# Tuning a minibinder against a YqgE/AlgH family protein

The target, a YqgE/AlgH family protein from Alteromonadales, or possibly one domain of it: MKMRSLRNHFLIAMPSLDESYFKRSVVYIFEHDDQGAMGLVVNHPIGLKSDSLLRQMKLKDESFKLKYNPEVMAGGPVSQERGFVLHDNSKENNWDSTIKLSDELSITTSKDILQSLGEEHSPEKFIIALGYSGWSEGQLEQELLDNTWLTVKADADIIFNQDINKSWQAATRSLGIDPATLSNETGRA

The starting design, a 67-residue minibinder: DDYYYNDEMNWFAFALIAGLEDELENRDDLTEEERQEARDMIERLEYLIRHADYEDYQRLKRFFGLD

The two are predicted to dock like this:
């Protein structure tokens, strides 16, 4: 029996993960197949704004400012030396490595998108993530059976427009669950 | 052999390292704490590049069509 793909879904961390890297995380799954899964944590900032990163990388000059200027995210523990841009599809542009994920979301890892940010053909909404989250074959499925994650179809507004400090609550609430009931541990699991 | 695997997937780390090194050399207004954070980030990035897992690397390349 095959599990349905969780591509374009959020994983919402359950309290069993409160002592882990994924505490209170919202993970956007961009790939899920028979060989495993890959995702980006979209609500764990590293303390650096996107335009600051671009200036530090010398992709933009010292006066560069972004109007839409999200924090850079710790996307996961795997390959933290690699950057990914999760972005909307508001502009038609052919960056070198773009994979379209849905009507609302694409992911790109090539340098050209970073050079485009803040320019005329920039995507309107984006986040930059360092590293990604990986699951080996069967691992995510087992974690779901163990109630490690709640799952819900991804909502681009939660990624791009929600206060990151409230993303976990917003994603949980979209399932009809009161976040307070999860935070107030009464069971053991 | 290049210690850092000089491919398209590593451009990000190399650019960030170069930028941080430029700041350490050329900025006079960084606190010692900020300087140490930059040095720690550089060391961490260099470590990650040298110790990148081949299978993780290949998974990303396949997904993005860069193989």
């Amino acid at each position: 029996m095959k599990m349905r793909s969780l591509r374009n879904h959020f994983l919402i961390a359950m309290p069993s993960l409160d002592e882990s890297y994924f505490k209170r995380s919202v993970v956007y799954i961009f790939e899920h197949d028979d060989q495993g899964a890959m995702g980006l944590v979209v609500n764990h900032p590293i303390g650096l704004k996107s335009d600051s990163l671009l200036r530090q990388m010398k992709l933009k000059d010292e006066s560069f400012k972004l109007k839409y200027n999200p924090e850079v995210m710790a996307g996961g523990p795997v390959s933290q030396e690699r950057g990914f841009v999760l972005h909307d599809n508001s502009k038609e542009n052919n960056w070198d490595s773009t994979i379209k994920l849905s009507d609302e979301l694409s992911i790109t890892t090539s340098k050209d998108i970073l050079q485009s940010l803040g320019e005329e053909h920039s995507p309107e909404k984006f986040i930059i993530a360092l590293g990604y989250s990986g699951w080996s074959e069967g691992q995510l499925e087992q974690e779901l059976l163990d109630n490690t994650w709640l799952t819900v179809k991804a909502d681009a507004d939660i990624i791009f427009n929600q206060d990151i400090n409230k993303s976990w609550q917003a994603a949980t609430r979209s399932l009809g669950i009161d976040p307070a009931t999860l935070s107030n541990e009464t069971g053991r699991a | 052999d290049d210690y850092y695997y000089n491919d398209e997937m590593n451009w990000f780390a190399f650019a960030l390292i170069a930028g941080l090194e430029d700041e350490l050399e050329n900025r006079d207004d960084l606190t010692e704490e900020e300087r140490q954070e930059a040095r720690d980030m550089i060391e961490r990035l260099e470590y990650l590049i040298r110790h990148a897992d081949y299978e993780d690397y290949q998974r990303l390349k396949r997904f993005f069509g860069l193989d």

The site spanned a helical patch on the target (L53, Q56, M57, L114), an exposed loop from V78 to R82, and strand residues including F30, M38, F84, I99 and I107. The binder's first helix lay against the helical patch, its second met the loop, and its third covered the strands.

Every structure and outcome here was computed, with a prediction rather than an experiment judging each swap. Each step was made on, and compared with, the best design up to that point, called the working design.

## 1. Positions 9 and 15

The first step combined M to E at position 9 with A to W at position 15, and was predicted to be harmful. In the binder's first helix, M9 had rested against target R82 and T109, with a backbone hydrogen bond to R82. Glutamate kept no stable contact, and neighbouring N10 lost its own bond to R82. W15 reached target M57 and K111, but that apparently did not make up for the looser hold on the loop. The starting design stayed.

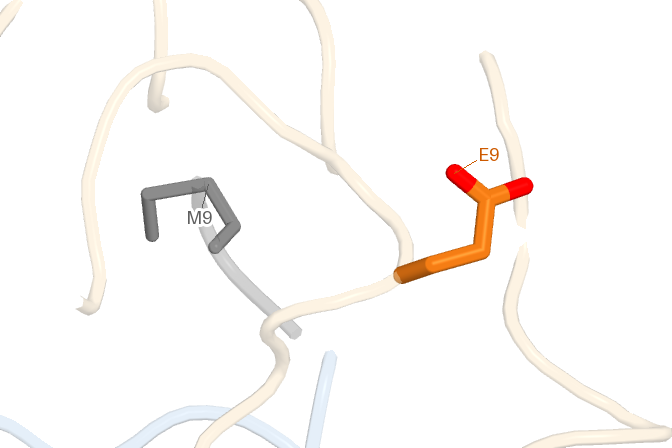
M to E at position 9, with the old binder laid onto the new pose and the old side chain gray, the new one orange; target residues, blue in the close-ups, are too distant to be drawn here. Each close-up shows one of several predicted models, with close polar atoms joined by dashes; the discussion ignores those that don't recur across predictions.

## 2. Positions 9, 20 and 57

With M to Q at position 9, L to V at position 20 and Y to W at position 57, the modelled interface deteriorated. Q9 only grazed target R82, V20 gave up leucine's faint contact with target Q56, and W57 leaned on R82 as tyrosine had. Binder N10 and W11 also lost hydrogen bonds. Both polar replacements for M9 had thus loosened the contact with R82, although neither was tested alone. These swaps were dropped.

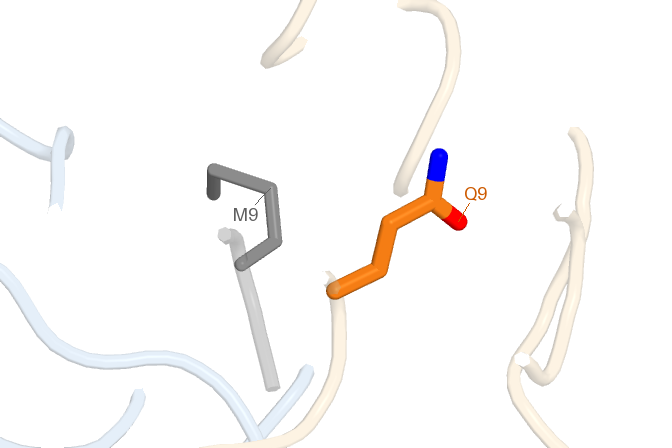
M to Q at position 9, with the old binder laid onto the new pose and no target residue near enough to draw.

## 3. Positions 16, 44 and 59

Swapping L to P at position 16, R to A at position 44 and R to F at position 59 was predicted to be very harmful, and the binder could no longer be placed reliably. Each helix had something to lose. L16 had lain against target L53, Q56 and M57, R44 had hydrogen-bonded to target Q80, and R59 to the backbone of target A37 and W135. Proline disrupts helices, and neither alanine nor phenylalanine has a side chain that donates hydrogen bonds, so any of these discarded swaps could have contributed.

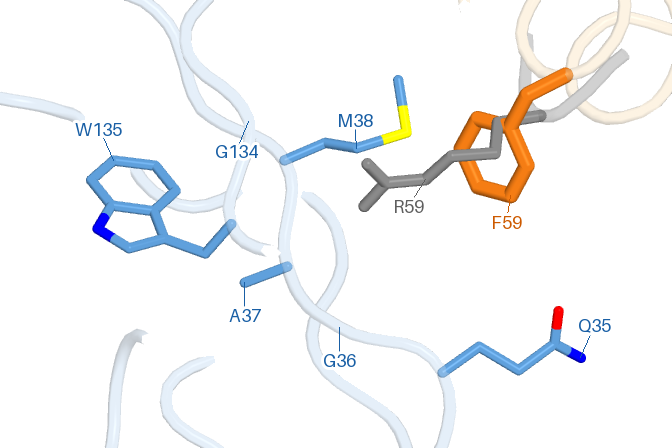
R to F at position 59, beside target Q35, G36, A37, M38 and W135.

## 4. Position 60

L to G at position 60 made the modelled interface deteriorate sharply, leaving no trustworthy pose. From the binder's third helix, L60 had nestled against target F84 and Y132. Glycine probably left those aromatic rings uncovered and weakened the helix as well. Leucine was retained.

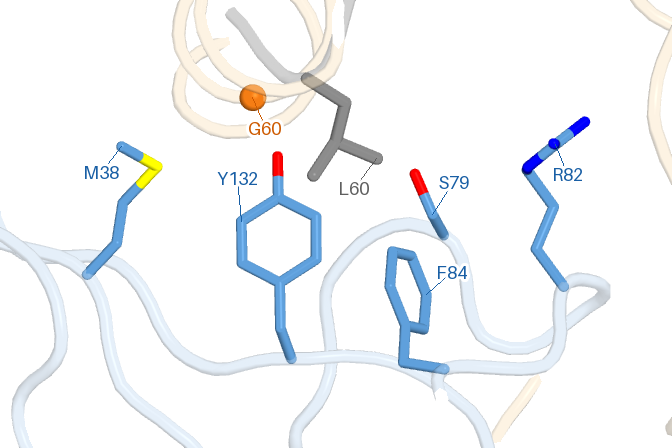
L to G at position 60, with target M38, S79, R82, F84 and Y132.

## 5. Positions 12 and 23

F to W at position 12, together with E to D at position 23, was predicted to be helpful. F12 had occupied a largely hydrophobic pocket formed by target L53, M57, G83, L114 and L130. Tryptophan gave up L53 but reached R82 and I128, and made hydrogen bonds to G83 and T109. Farther along the first helix, D23 formed a salt bridge with target K58, whereas E23 had only brushed Q56. Either gain could have mattered, and both swaps entered the working design.

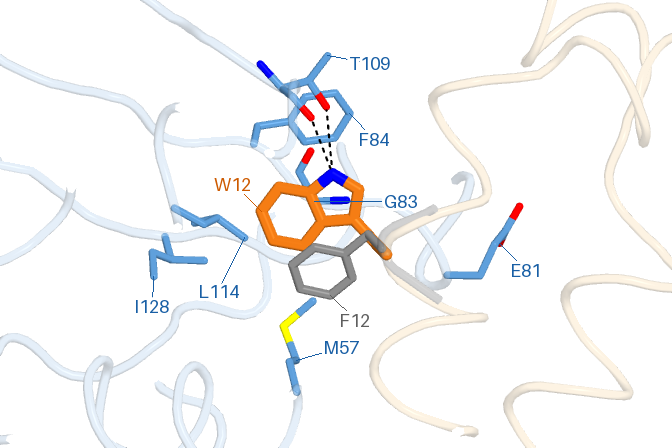
F to W at position 12, among target M57, G83, F84, T109, L114 and I128.

## 6. Position 12

W to Q at position 12 was predicted to be severely harmful, and no dependable pose emerged. Glutamine can form hydrogen bonds, but it has no ring to lay against target M57, L114, I128 and L130. The pocket seemed to need nonpolar bulk, and W12 stayed.

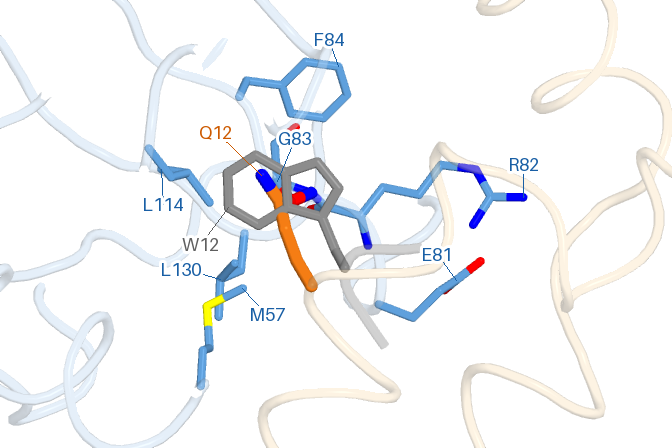
W to Q at position 12, near target M57, G83, F84, L114 and L130.

## 7. Position 48

The modelled interface deteriorated after L to R at position 48, in the binder's second helix. Arginine kept leucine's contacts with target Q80 and E81 and added a hydrogen bond to Q80, while binder R59 lost its bond to the backbone of target A37. The local contacts did not explain the decline, though an exposed hydrogen bond often earns little because water competes for it. The swap was set aside.

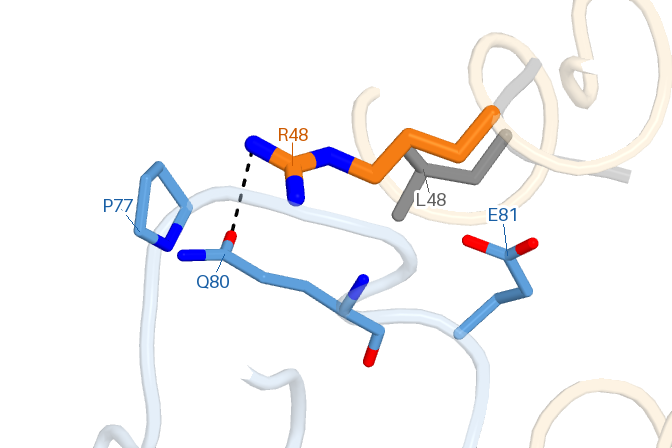
L to R at position 48, next to target P77, Q80 and E81.

## 8. Positions 19 and 59

Pairing G to A at position 19 with R to M at position 59 made the modelled interface deteriorate greatly. A19 settled against target M57 and K58, but binder A15 and D22 lost their packing against those same residues. M59 still touched target M38, yet could not reproduce arginine's bonds to the backbone of A37 and W135. That loss was a plausible cause, as was crowding by the new methyl group. Neither swap was kept.

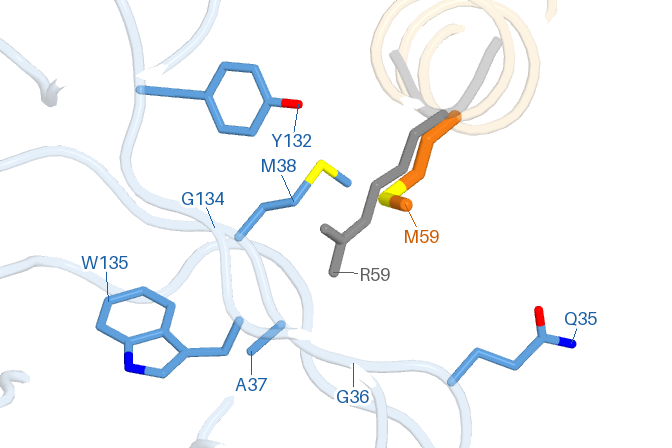
R to M at position 59, facing target G36, A37, M38, Y132 and W135.

## 9. Positions 16 and 22

L to I at position 16 and D to P at position 22 were together predicted to be very harmful, with the binder's placement left uncertain. L16 had been touching target M57, and D22 had made a salt bridge with target K58. Proline removed that charge and probably strained the first helix, while β-branched isoleucine suits helices less well than leucine. The working design stood.

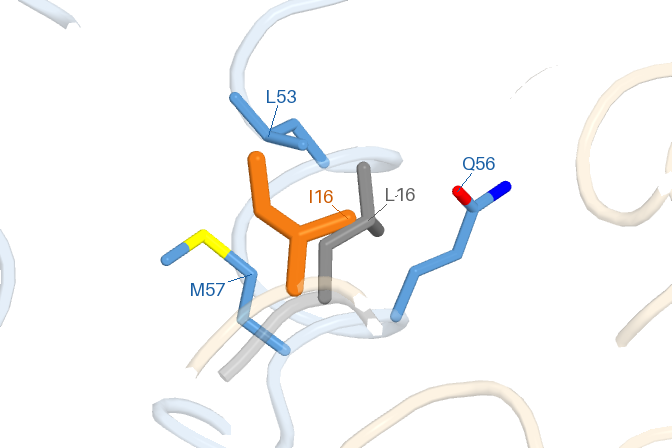
L to I at position 16, alongside target L53, Q56 and M57.

## 10. Position 11

With W to E at position 11, the modelled interface improved. Tryptophan had spread across target M57, L59, S110, K111 and L114, and bonded to the backbone of T109. Glutamate touched only K111, hydrogen-bonding to its backbone. Meanwhile binder W12 gained contacts with target V85 and K111, at the cost of its R82 contact and some hydrogen bonds. Removing a bulky neighbour may have let W12 seat better, and an acid may have suited the nearby lysine. E11 was carried forward.

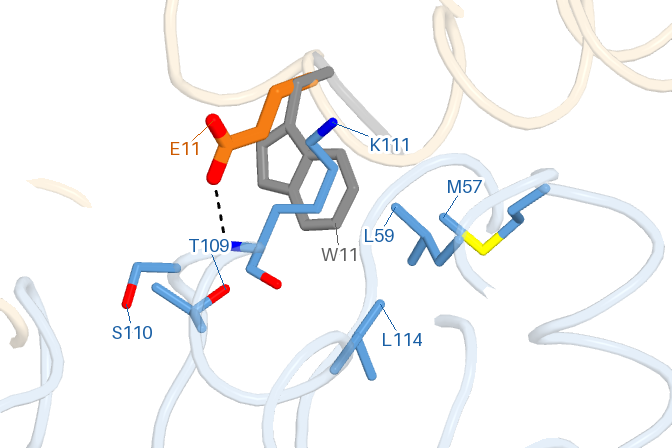
W to E at position 11, with target M57, L59, T109, S110, K111 and L114.

## 11. Position 15

A to T at position 15 was predicted to be harmful. Alanine had sat against target K111; threonine hydrogen-bonded to it and touched M57. However, binder E11 lost its hold on K111 and ended up against the like-charged target E81, and binder M9 lost its backbone bond to R82. As with tryptophan in step 1, a larger residue here may have disturbed the start of the helix. Alanine remained.

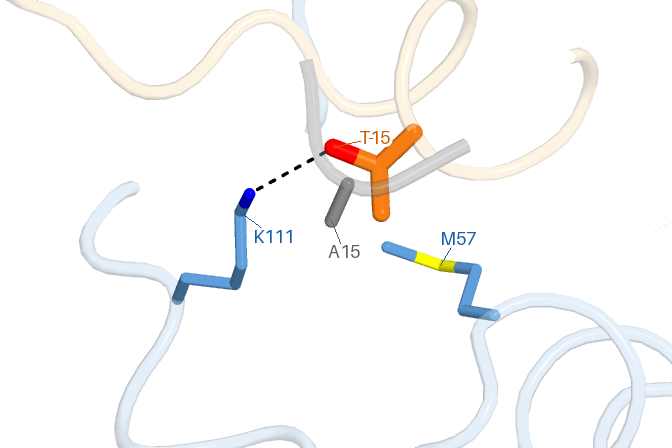
A to T at position 15, beside target M57 and K111.

## 12. Positions 44 and 66

After R to Q at position 44 and L to M at position 66, the modelled interface deteriorated badly and gave no credible pose. R44 had hydrogen-bonded to target Q80, whereas L66, in the binder's tail, had hardly reached target S97. The shorter, uncharged glutamine was the likelier culprit, although such modest contacts did not explain so large a fall. Both swaps were discarded.

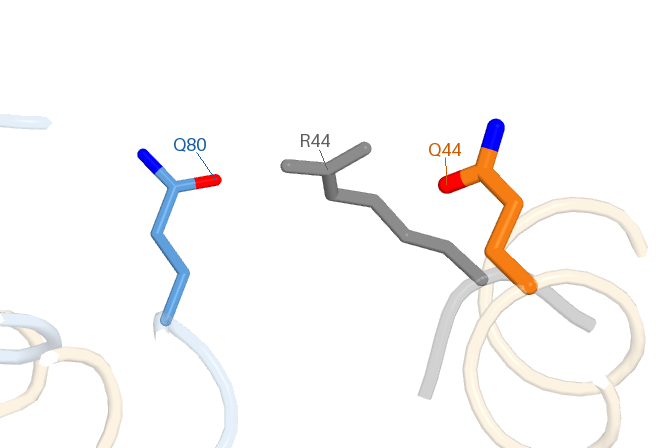
R to Q at position 44 near target Q80, with the variant laid onto the earlier design's pose.

## 13. Positions 12 and 44

W to F at position 12 with R to Y at position 44 was predicted to be strongly harmful, and the binding pose was again unresolved. W12 had been making broad contact, including target M57, F84, V85, I128 and L130, and bonding to the backbone of T109. Phenylalanine offered a smaller ring with no donor, while tyrosine displaced the arginine that had bonded to target Q80. The effects could not be separated, and the working design was unchanged.

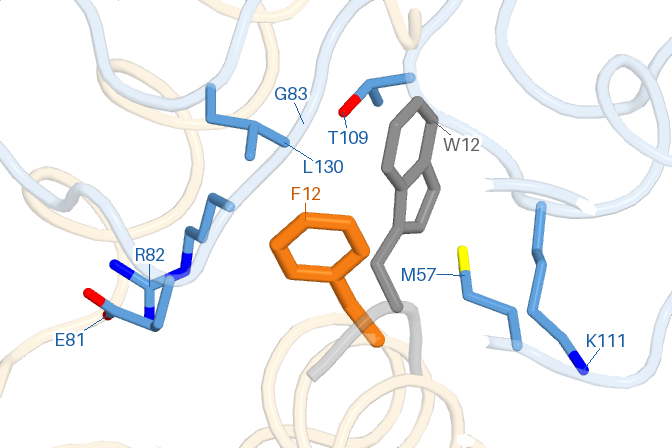
W to F at position 12 near target M57, G83, T109, K111 and L130, with the variant laid onto the earlier design's pose.

## 14. Positions 11, 52 and 59

The modelled interface deteriorated steeply with E to K at position 11, A to Q at position 52 and R to E at position 59, and no reliable pose remained. K11 would have brought a positive charge beside target K111, and E59 could not donate arginine's hydrogen bonds to the target backbone. A52, in a binder loop, had only skimmed target E81. The charge reversals were the natural suspects, though neither was isolated. Nothing was carried forward.

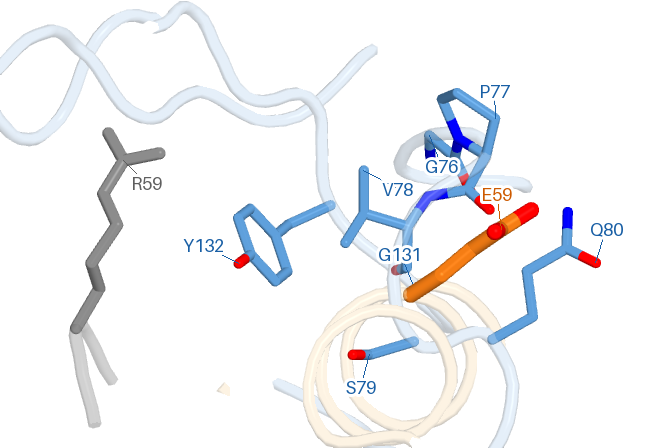
R to E at position 59 near target V78, S79, Q80 and Y132, with the variant laid onto the earlier design's pose.

## 15. Position 12

On its own, W to F at position 12 was predicted to be very harmful. Phenylalanine still met target M57, G83, V85, T109 and L114, but lost F84, K111, I128, L130 and the backbone bond to T109. In this setting the smaller ring apparently left the pocket underfilled, which could also have accounted for step 13. W12 was kept.

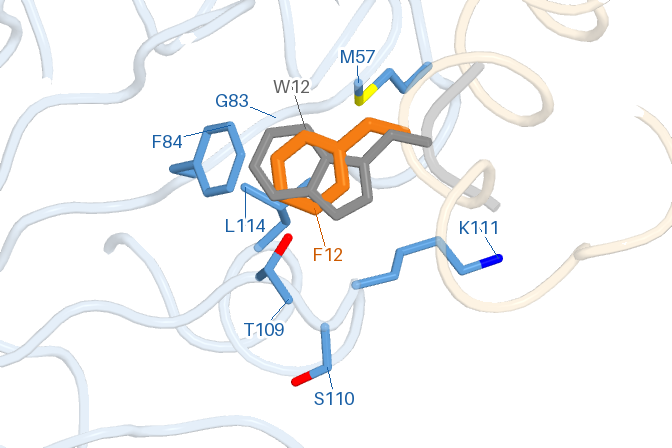
W to F at position 12, among target M57, G83, F84, T109, K111 and L114.

## 16. Positions 12, 16 and 52

When W to F at position 12 was joined by L to W at position 16 and A to Q at position 52, the modelled interface improved. One helical turn from F12, W16 kept leucine's contacts with target L53 and M57, extended to target L48 and L130, and hydrogen-bonded to Q56. F12 also reached L53 and L130. Q52 lay against target E81 and bonded to it, and binder L20 closed onto Q56, although E11 lost its bond to K111.

Since F12 alone had fared so poorly, one or both of its companions must have compensated. Plausibly the two rings shared the hydrophobic surface, but Q52 could also have contributed. This became the working design.

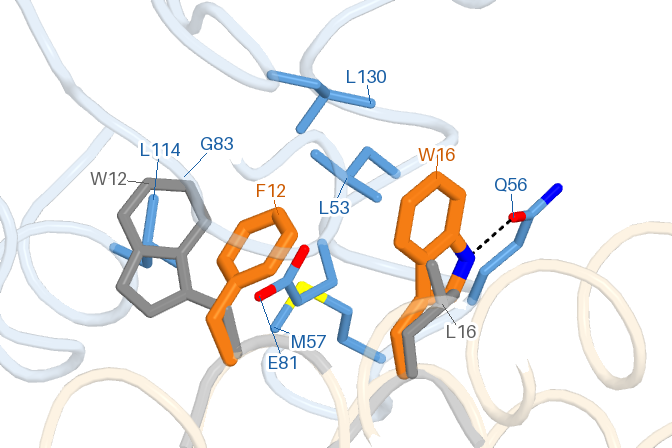
W to F at position 12 and L to W at position 16, with target L53, Q56, M57, G83, L114 and L130.

## 17. Position 20

L to A at position 20 was predicted to be harmful. Leucine had rested on target Q56, which alanine scarcely reached. Binder F12 lost target L130 while gaining V85 and T109, and E11 recovered its bond to K111. L20 may therefore have helped hold the first helix in place, and it was retained.

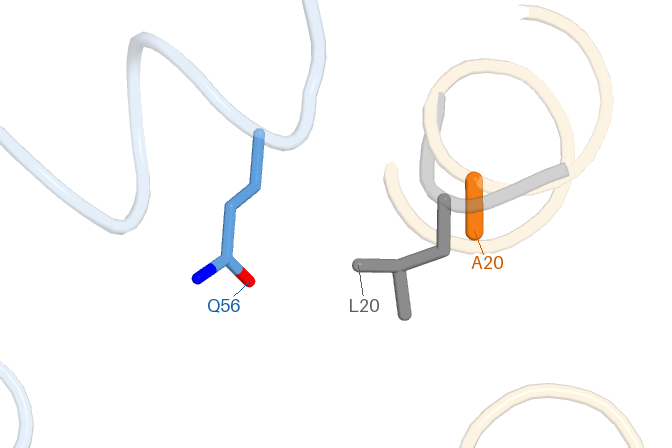
L to A at position 20, next to target Q56.

## The resulting design

The best design overall came from step 16: DDYYYNDEMNEFAFAWIAGLEDDLENRDDLTEEERQEARDMIERLEYLIRHQDYEDYQRLKRFFGLD

It differed from the start by W to E at position 11, L to W at position 16, E to D at position 23 and A to Q at position 52, with position 12 back at phenylalanine. Its interface was confidently predicted and far better than the starting one.

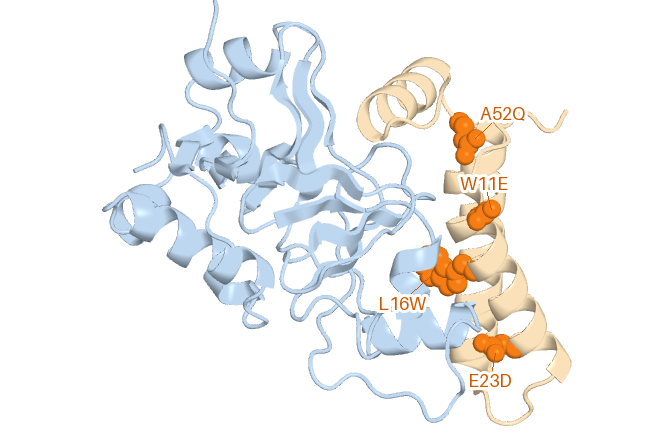
The whole final complex, with the target pale blue, the binder pale orange and the side chains that differ from the start as orange spheres.

## What this target wants from a binder

The predictions favored aromatic bulk from the first helix against target L53, M57, L114 and L130, supplied by W12 or, in the best design, by F12 with W16. Around that core they preferred glutamate to tryptophan at position 11, a small residue at 15 and leucine at 20. Binder M9 rested on target R82, D22 and D23 paired with target K58, and R27 with target E62.

At the target's loop, the best model used binder R44 to bond to Q80, and L45, L48 and Q52 to cover E81. On the third helix, the predictions favored leucine at 60 against target F84 and Y132, and arginine at 59 as a donor to the target backbone. Binder F63 and F64 covered the hydrophobic strands around I99 and I107, but were never varied.

The predictions argued against glutamine at 12, phenylalanine there without compensating swaps, arginine at 48 and glycine at 60. Helical prolines and replacements of M9, R44 or R59 also fared poorly, though always alongside other swaps. An added hydrogen bond was not enough by itself: the predictions seemed to favor a well-filled pocket, with each side chain suited to its neighbours.